A nanobody against the helical face of an LprI domain protein

The surface covered by this nanobody was helical, with exposed valines, leucines and a phenylalanine lying among charged and polar side chains. It belonged to a lysozyme inhibitor LprI N-terminal domain-containing protein from Enterobacterales. All structures and binding outcomes here came from prediction, and none was measured.

Target sequence: MKTKIISFTLLMLLSFSGGAALNQNESKQLSDINSRSNNKVTDALKELDKAEVAQVDNNPEMKKQISDLRASWDVMINKKCQLETFESNGTDAKTADFNQCLAKEYLKETEYFNGMLP

Starting nanobody: EVQLLESGGGEVQPGGSLRLSCAASGFLISSKPMSWYRQAPGKQREWVSIILGDGSTQYAESVKGRFTISRDNAKNTLYLQMSSLRAEDTAVYYCARGYYPPFNPYGFAVGYWGQGTLVTVKP

A model of the two together, with the target as the first chain:
């Protein structure tokens, strides 16, 4: 078992490999954990998307520069989170660990854009 | 109040063409990954196509050569041009902001969806 599984989450072996390591209940628990972590990232992404629009609205002459910054920063976030969660690769914990990293980084980017507003 | 609103669905004969639109509001689609998905009756939602931030595109094997994804940044609108339609293309088509496995080059699925538009290819 990889040590990156969230809290007391059950050991998740490959129920998908034909030799099923997870029973149906364990598969549902993993799905629920991953779904909740996706929702947190989705919420953070929505807030970031709104913060970018607000900044463009306040500084329309800088729309291209703001959009270019956003695109580069999002690429950096993904690379950073892949690095930070590398040890979770190939484990059941990967999705939730990666999503937690993304949500944290999207929040930082949102704080940056909100801090730029007049 | 980010929203994605799909339109352009309808009934079409086999071999016909349709162009789907997805109007985005509350965020800018420019340089962001945008996707199309579909869900046929009684089946799981499946990935159809993605346009990445750099403008590069990828397609599911079942639609390669027949579907083209594109966007108009000035109208903040994503498109799916569908050609050579077949009965098995009948589905509700969803616009999505973000990535979906297996074609997630960054290793995660994140995003939000529109409400969908129905495409029916008559048998």
């Amino acid at each position: 078992m990889k040590t990156k599984i969230i809290s007391f989450t059950l050991l998740m072996l490959l129920s998908f490999s034909g030799g099923a390591a997870l029973n149906q209940n364990e598969s549902k628990q993993l799905s629920d954990i991953n779904s909740r972590s996706n929702n947190k990232v989705t919420d953070a992404l929505k807030e970031l998307d709104k913060a970018e629009v607000a900044q463009v609205d306040n500084n329309p002459e800088m729309k291209k520069q703001i959009s270019d910054l956003r695109a580069s920063w999002d690429v950096m976030i993904n690379k950073k989170c892949q690095l930070e969660t590398f040890e979770s690769n190939g484990t059941d914990a990967k999705t939730a660990d990666f999503n937690q990293c993304l949500a944290k980084e999207y929040l930082k980017e949102t704080e940056y854009f909100n801090g730029m507003l007049p | 109040e980010v929203q994605l609103l799909e339109s352009g669905g309808g009934e079409v004969q086999p071999g016909g063409s349709l162009r789907l639109s997805c109007a985005a509001s509350g965020f800018l689609i420019s340089s962001k990954p945008m996707s199309w998905y579909r869900q046929a009756p009684g089946k799981q939602r499946e990935w159809v196509s993605i346009i990445l931030g750099d403008g590069s595109t990828q397609y599911a094997e079942s639609v390669k050569g027949r579907f083209t994804i594109s966007r108009d940044n000035a109208k903040n609108t994503l498109y799916l041009q569908m050609s050579s339609l077949r009965a098995e293309d009948t589905a509700v088509y969803y616009c999505a902001r973000g990535y979906y496995p297996p074609f997630n080059p960054y290793g995660f699925a994140v995003g939000y969806w529109g409400q969908g538009t129905l495409v029916t290819v008559k048998p």

Residues are numbered sequentially along each chain, not by an antibody scheme. In the starting model, CDR1 laid Phe27 against target Asp49 and Leu28 against target Val56 and Lys63, while its Lys32 paired with target Glu52. From CDR3, Arg97 and Tyr112 converged on target Leu45 and Asp49, and Tyr106 and Phe108 reached target Asn78. Each step was made on the current lead, initially this design, and compared with it.

The first step, lysine 32 to arginine, was expected to reduce affinity sharply. The lysine had formed its salt bridge with target Glu52 while lying against the like-charged target Arg70. With arginine, the nanobody could not be placed reliably. Positive charge alone was apparently insufficient, perhaps because the broader guanidinium group fitted poorly beside another arginine.

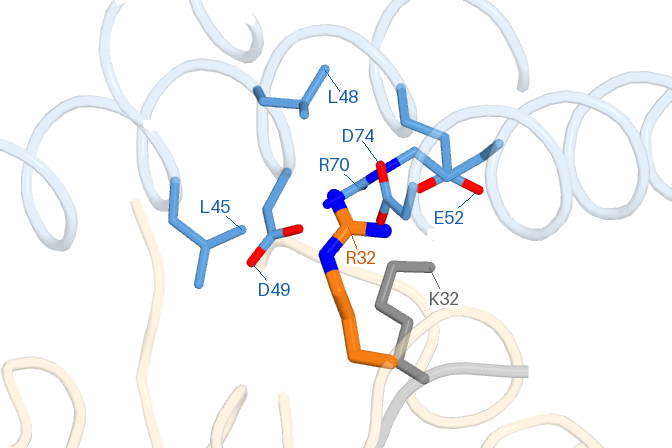
Lysine 32 to arginine on the earlier pose, with the old side chain gray, the new one orange and target residues, including Glu52 and Arg70, blue. Throughout, dashed lines are the polar contacts of just the one model drawn; a bond that most other predictions lack is treated as absent in the text.

Changing lysine 32 to glutamate also brought a large expected reduction in affinity. No dependable binding pose emerged. An acid might have suited target Arg70, but it would have faced target Glu52 with the same charge, plausibly turning an attraction into a repulsion.

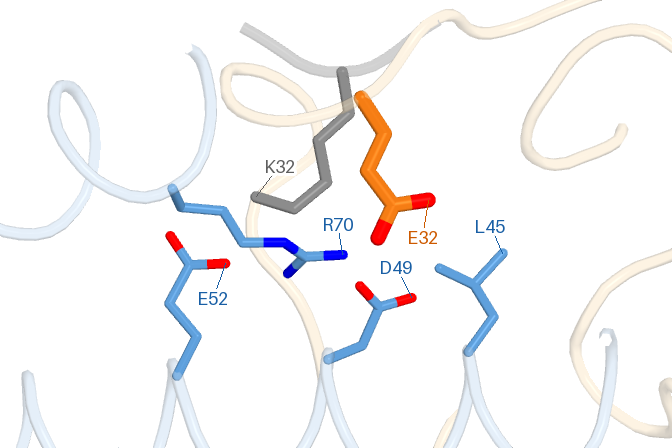
Lysine 32 to glutamate on the earlier pose, near target Asp49, Glu52 and Arg70.

Serine 31 to tyrosine in CDR1, with glycine 107 to leucine and valine 110 to threonine in CDR3, was expected to leave affinity about the same. In a shifted pose, the tyrosine rested on target Ser67 and Ala71 and the leucine on target Thr95, where their predecessors had made little contact. The threonine exchanged packing on target Val41 for a hydrogen bond to target Asn38. The added contacts brought no net advantage, and the mutations were not kept.

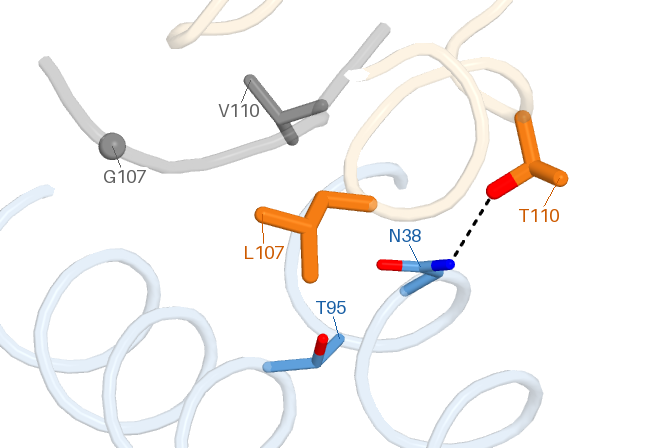
Valine 110 to threonine and glycine 107 to leucine in the new pose, with target Asn38 and Thr95.

The next step combined serine 31 to glycine, proline 102 to tryptophan and asparagine 104 to glycine, and was expected to enhance affinity. The CDR3 proline had made no lasting contact, whereas the tryptophan lay against target Lys94, Thr95 and Phe98, whose aliphatic and aromatic surfaces can suit an indole ring. Neither glycine added a contact. The pose shifted, bringing binder Tyr99 onto target Val41 and Leu45 and binder Glu1 into a salt bridge with target Lys50, while binder residues 110 to 112 lost contacts with target Val41 and Thr42. No single mutation could be credited, and all three entered the current lead.

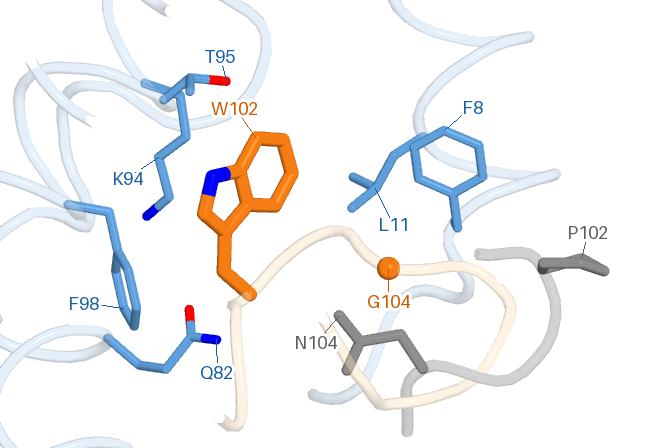
Proline 102 to tryptophan and asparagine 104 to glycine in the new pose, near target Lys94, Thr95 and Phe98.

Together, leucine 28 to asparagine, tyrosine 99 to tryptophan and tyrosine 100 to arginine were expected to reduce affinity greatly. Binder Leu28 had covered a patch around target Val53 and Val56, while in CDR3 Tyr99 had sat on target Val41, Leu45 and Leu102, and Tyr100 on target Asn78. With three packing residues altered and no credible complex to inspect, the cause could not be singled out.

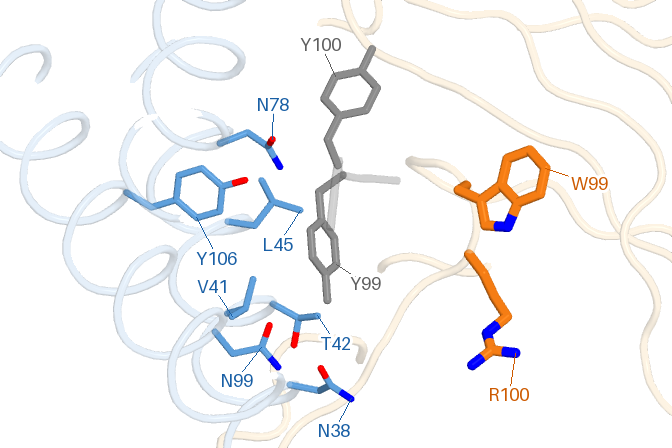
Tyrosine 99 to tryptophan and tyrosine 100 to arginine on the earlier pose, near target Val41, Leu45 and Asn78.

Reduced affinity was also expected from glycine 26 to tyrosine, tyrosine 99 to isoleucine and glycine 111 to asparagine. Binder positions 26 and 111 only grazed the target before and after. The isoleucine, although hydrophobic, scarcely reached target Val41 and Leu45, and as the pose moved, binder Tyr100 lost its backbone hydrogen bond to target Asn78. The shorter reach at position 99 was a likely contributor, though it was not isolated.

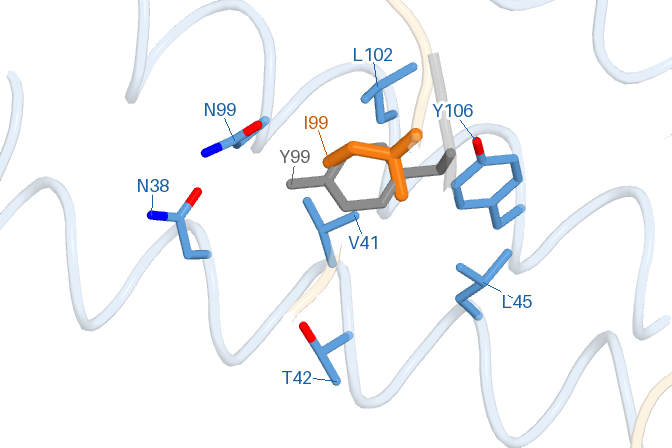
Tyrosine 99 to isoleucine, with target Val41, Leu45 and Leu102.

Serine 30 to histidine, lysine 32 to tyrosine and glycine 111 to tyrosine were expected to reduce affinity severely. The model offered no trustworthy placement. Binder Ser30 and Gly111 had only brushed the target, so larger rings there may have caused crowding, and a tyrosine at 32 could not have kept the salt bridge to target Glu52.

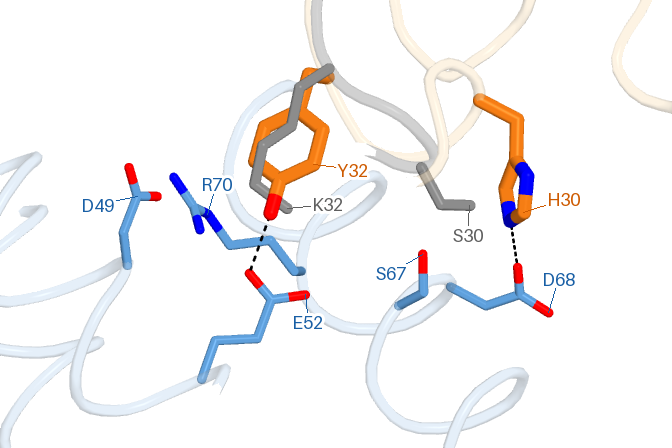
Lysine 32 to tyrosine and serine 30 to histidine, near target Glu52, Ser67 and Arg70.

On its own, tryptophan 102 to serine left the expected affinity essentially unchanged. The serine gave up the packing on target Lys94, Thr95 and Phe98, and the salt bridge from binder Glu1 and the backbone hydrogen bond from binder Tyr100 also disappeared. The tryptophan's conspicuous contacts thus seemed dispensable, and the earlier gain may have owed more to removing the proline or adding the glycines. The current lead retained Trp102.

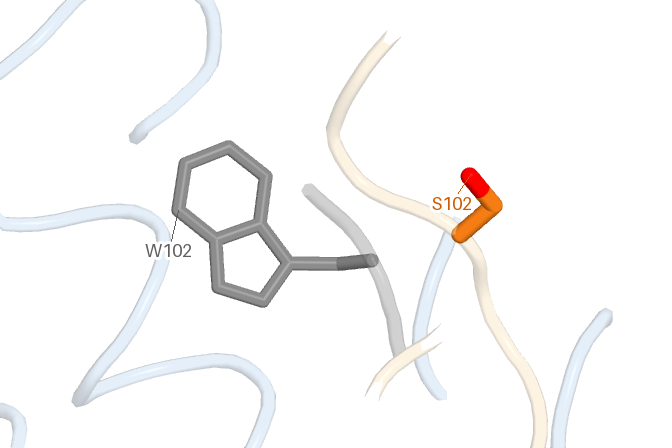
Tryptophan 102 to serine in the new pose, with no target residue near enough to be drawn.

Mutating tyrosine 99 to asparagine was expected to reduce affinity. The new amide hydrogen-bonded to target Thr42 but left the hydrophobic patch of target Val41, Leu45 and Leu102. The pose shifted, and binder Glu1, Val2 and Tyr100 each lost an interaction. Read alongside the isoleucine variant, this suggested that the patch favored a ring long enough to lie across it, which one polar bond could not replace.

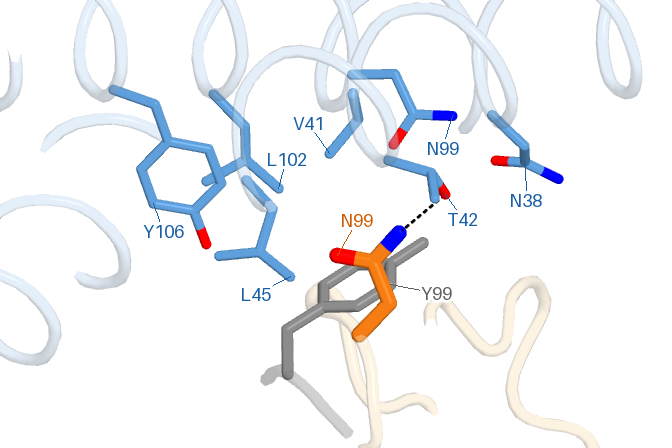
Tyrosine 99 to asparagine, with target Val41, Thr42, Leu45 and Leu102.

For leucine 28 to glutamate, glycine 31 to alanine and tyrosine 100 to asparagine, the expected reduction in affinity was large. No convincing pose was found. A carboxylate would be a poor partner for the target valines that the leucine had covered, and the asparagine removed a ring from target Asn78. Either could have mattered, as could the added methyl group at binder position 31.

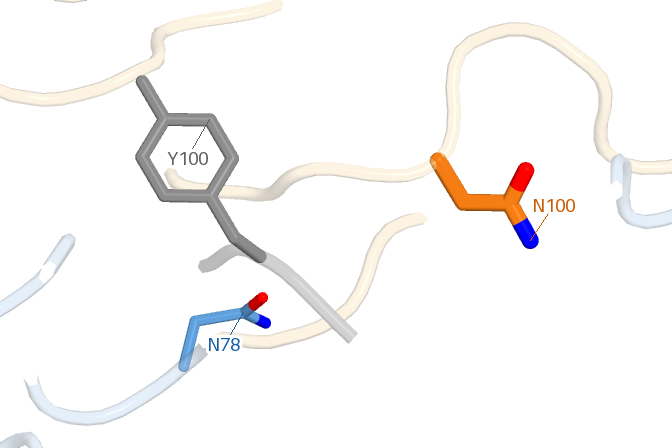
Tyrosine 100 to asparagine on the earlier pose, beside target Asn78.

Phenylalanine 27 to tyrosine, in CDR1, was expected to reduce affinity. Both rings lay against target Asp49, so the local contacts did not explain the result. The differences appeared at the binder's N-terminus, where Glu1 and Val2 lost their contacts with target Lys50 and Lys46, possibly an indirect effect of accommodating the hydroxyl.

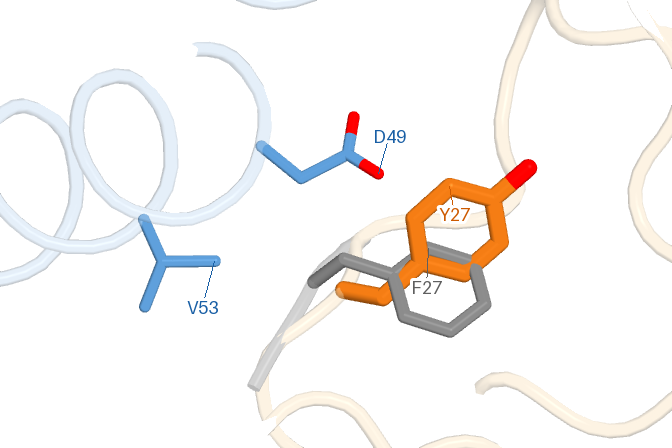
Phenylalanine 27 to tyrosine, with target Asp49 and Val53.

A step comprising serine 30 to aspartate, lysine 32 to histidine and tyrosine 100 to valine was expected to reduce affinity steeply. The nanobody's position became uncertain. Histidine is shorter than lysine and mostly neutral, making it an unlikely partner for target Glu52, and valine offered target Asn78 less surface than tyrosine had. The result fitted the earlier sensitivity of binder Lys32 without proving it responsible.

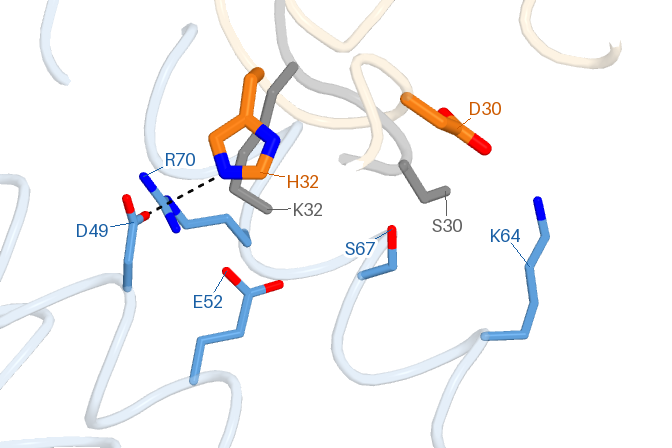
Lysine 32 to histidine and serine 30 to aspartate, near target Glu52, Lys64, Ser67 and Arg70.

The single CDR3 mutation proline 101 to glycine was expected to enhance affinity. The proline had only skimmed target Asn78 and Phe98, whereas the glycine made a backbone hydrogen bond to that asparagine. Replacing proline frees a backbone NH and permits more conformations, which probably let the loop settle against the helix. The salt bridge from binder Glu1 to target Lys50 was lost, suggesting that it mattered little. This variant became the current lead.

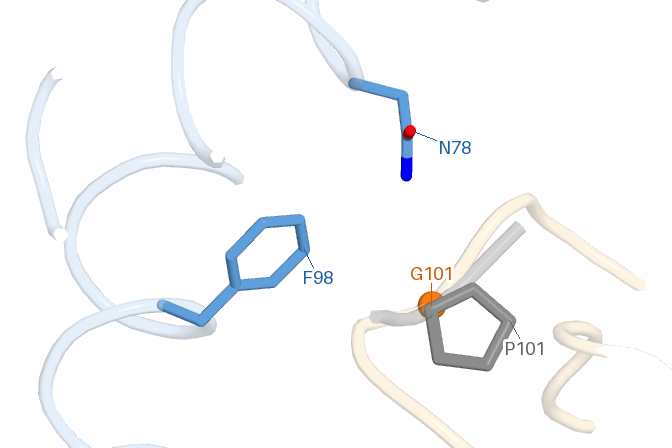
Proline 101 to glycine, with target Asn78 and Phe98.

Lysine 32 to glutamine, tyrosine 100 to valine and tryptophan 102 to aspartate were together expected to reduce affinity greatly. There was no reliable complex to examine. The mutations removed the charge facing target Glu52, a ring that now lay along target Asp74, Val75 and Asn78, and the indole on target Lys94 and Phe98. Losing the lysine might have been enough, judging by its single substitutions.

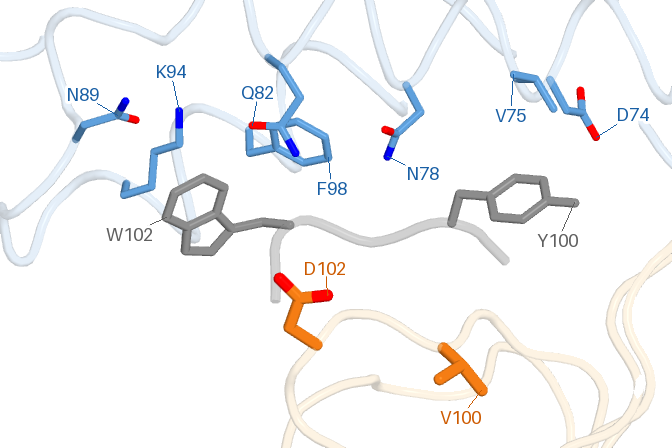
Tryptophan 102 to aspartate and tyrosine 100 to valine on the earlier pose, near target Val75, Asn78, Lys94 and Phe98.

With arginine 97 to glutamine, reduced affinity was expected. The arginine, at the base of CDR3, had leaned on target Leu45 and formed a salt bridge with target Asp49. The shorter, neutral glutamine lost the bridge and hardly met the leucine, and binder Tyr99 slipped off that leucine too. The ion pair seemed to outweigh any cost of holding a positive charge near target Arg70.

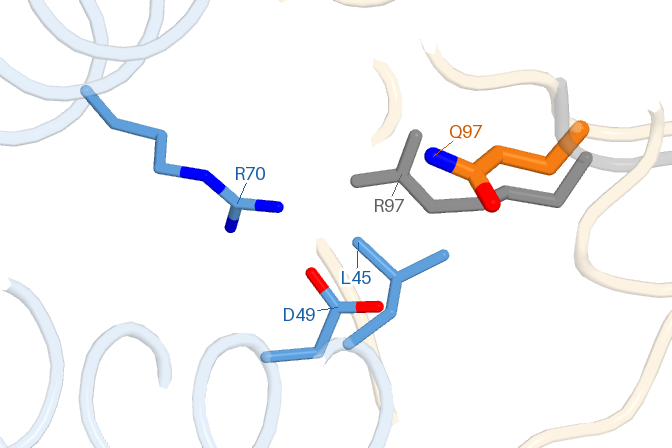
Arginine 97 to glutamine, with target Leu45, Asp49 and Arg70.

Glycine 26 to lysine, arginine 97 to lysine and tyrosine 112 to methionine were expected to have little net effect on affinity. In a shifted pose, binder Lys97 preserved the salt bridge to target Asp49, and position 26 remained peripheral. The methionine kept neither the tyrosine's packing on target Lys46 nor its hydrogen bond to target Asp49. This pointed to charge as the main requirement at 97, although effects within the trio may have offset each other. The current lead stayed as it was.

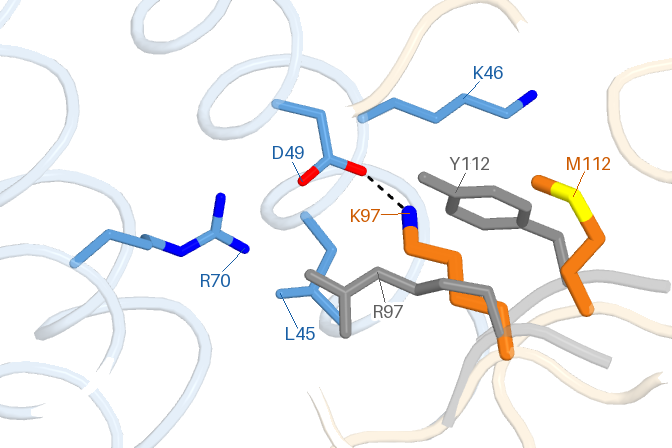
Arginine 97 to lysine and tyrosine 112 to methionine, with target Leu45, Lys46, Asp49 and Arg70.

Combining arginine 97 to isoleucine, glycine 101 to valine and tryptophan 102 to asparagine was expected to reduce affinity drastically. The prediction did not settle on a pose. Isoleucine could not pair with target Asp49, and a branched valine may have restricted the backbone that bonded to target Asn78. The tryptophan was a weaker suspect, since serine had been tolerated in its place.

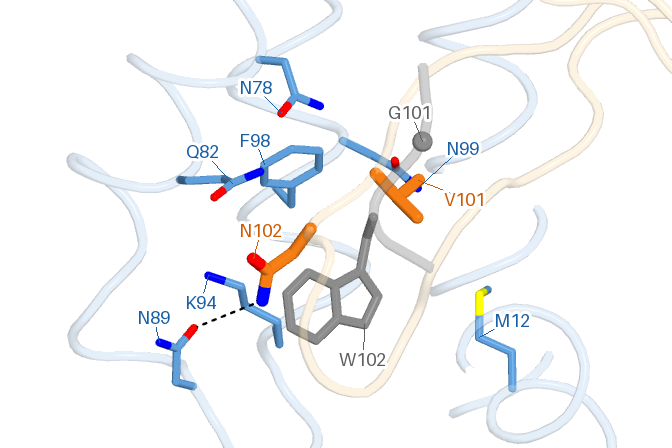
Tryptophan 102 to asparagine and glycine 101 to valine, near target Asn78, Lys94 and Phe98.

Phenylalanine 103 to aspartate, in CDR3, was expected to enhance affinity. Neither side chain touched the target consistently, so the contacts gave no explanation. A small, charged residue may simply have suited that part of the loop better than a hydrophobic ring. The mutation was kept.

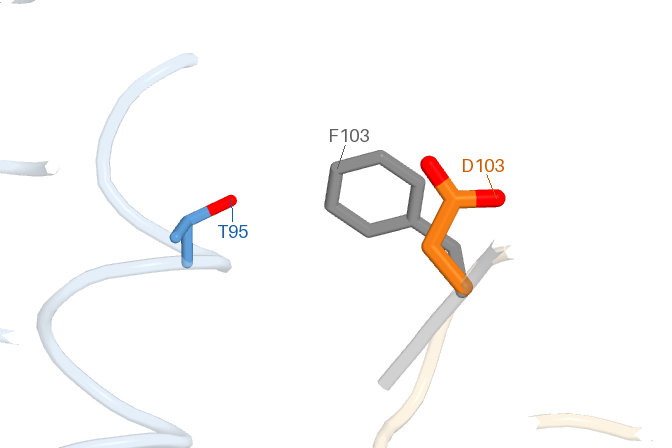
Phenylalanine 103 to aspartate, with target Thr95.

That variant was the best of the series, with a predicted affinity far above that of the start, although its modelled interface was only moderately confident. It carried serine 31 to glycine, proline 101 to glycine, proline 102 to tryptophan, phenylalanine 103 to aspartate and asparagine 104 to glycine.

Final nanobody: EVQLLESGGGEVQPGGSLRLSCAASGFLISGKPMSWYRQAPGKQREWVSIILGDGSTQYAESVKGRFTISRDNAKNTLYLQMSSLRAEDTAVYYCARGYYGWDGPYGFAVGYWGQGTLVTVKP

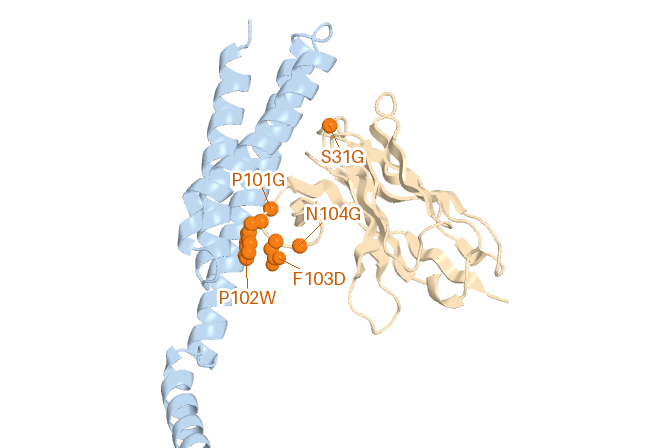
The final complex, with the target pale blue, the nanobody pale orange and the side chains that differ from the start as orange spheres.

The predictions favored a binder that met two target acids with positive charges: lysine specifically at 32 for target Glu52, and arginine or apparently lysine at 97 for target Asp49. They favored tyrosine at 99 across target Val41, Leu45 and Leu102, and phenylalanine over tyrosine at 27. Binder Leu28 on target Val56 and binder Tyr100 on target Val75 and Asn78 also looked worth preserving, though they were changed only alongside other residues. Further along CDR3, the preference was for glycine at 101, with its backbone bonded to target Asn78, and aspartate over phenylalanine at 103, while a large side chain at 102 seemed optional. The changes to avoid were replacing the binder's Lys32, neutralizing position 97, shortening the side chain at 99 and stiffening the loop at 101.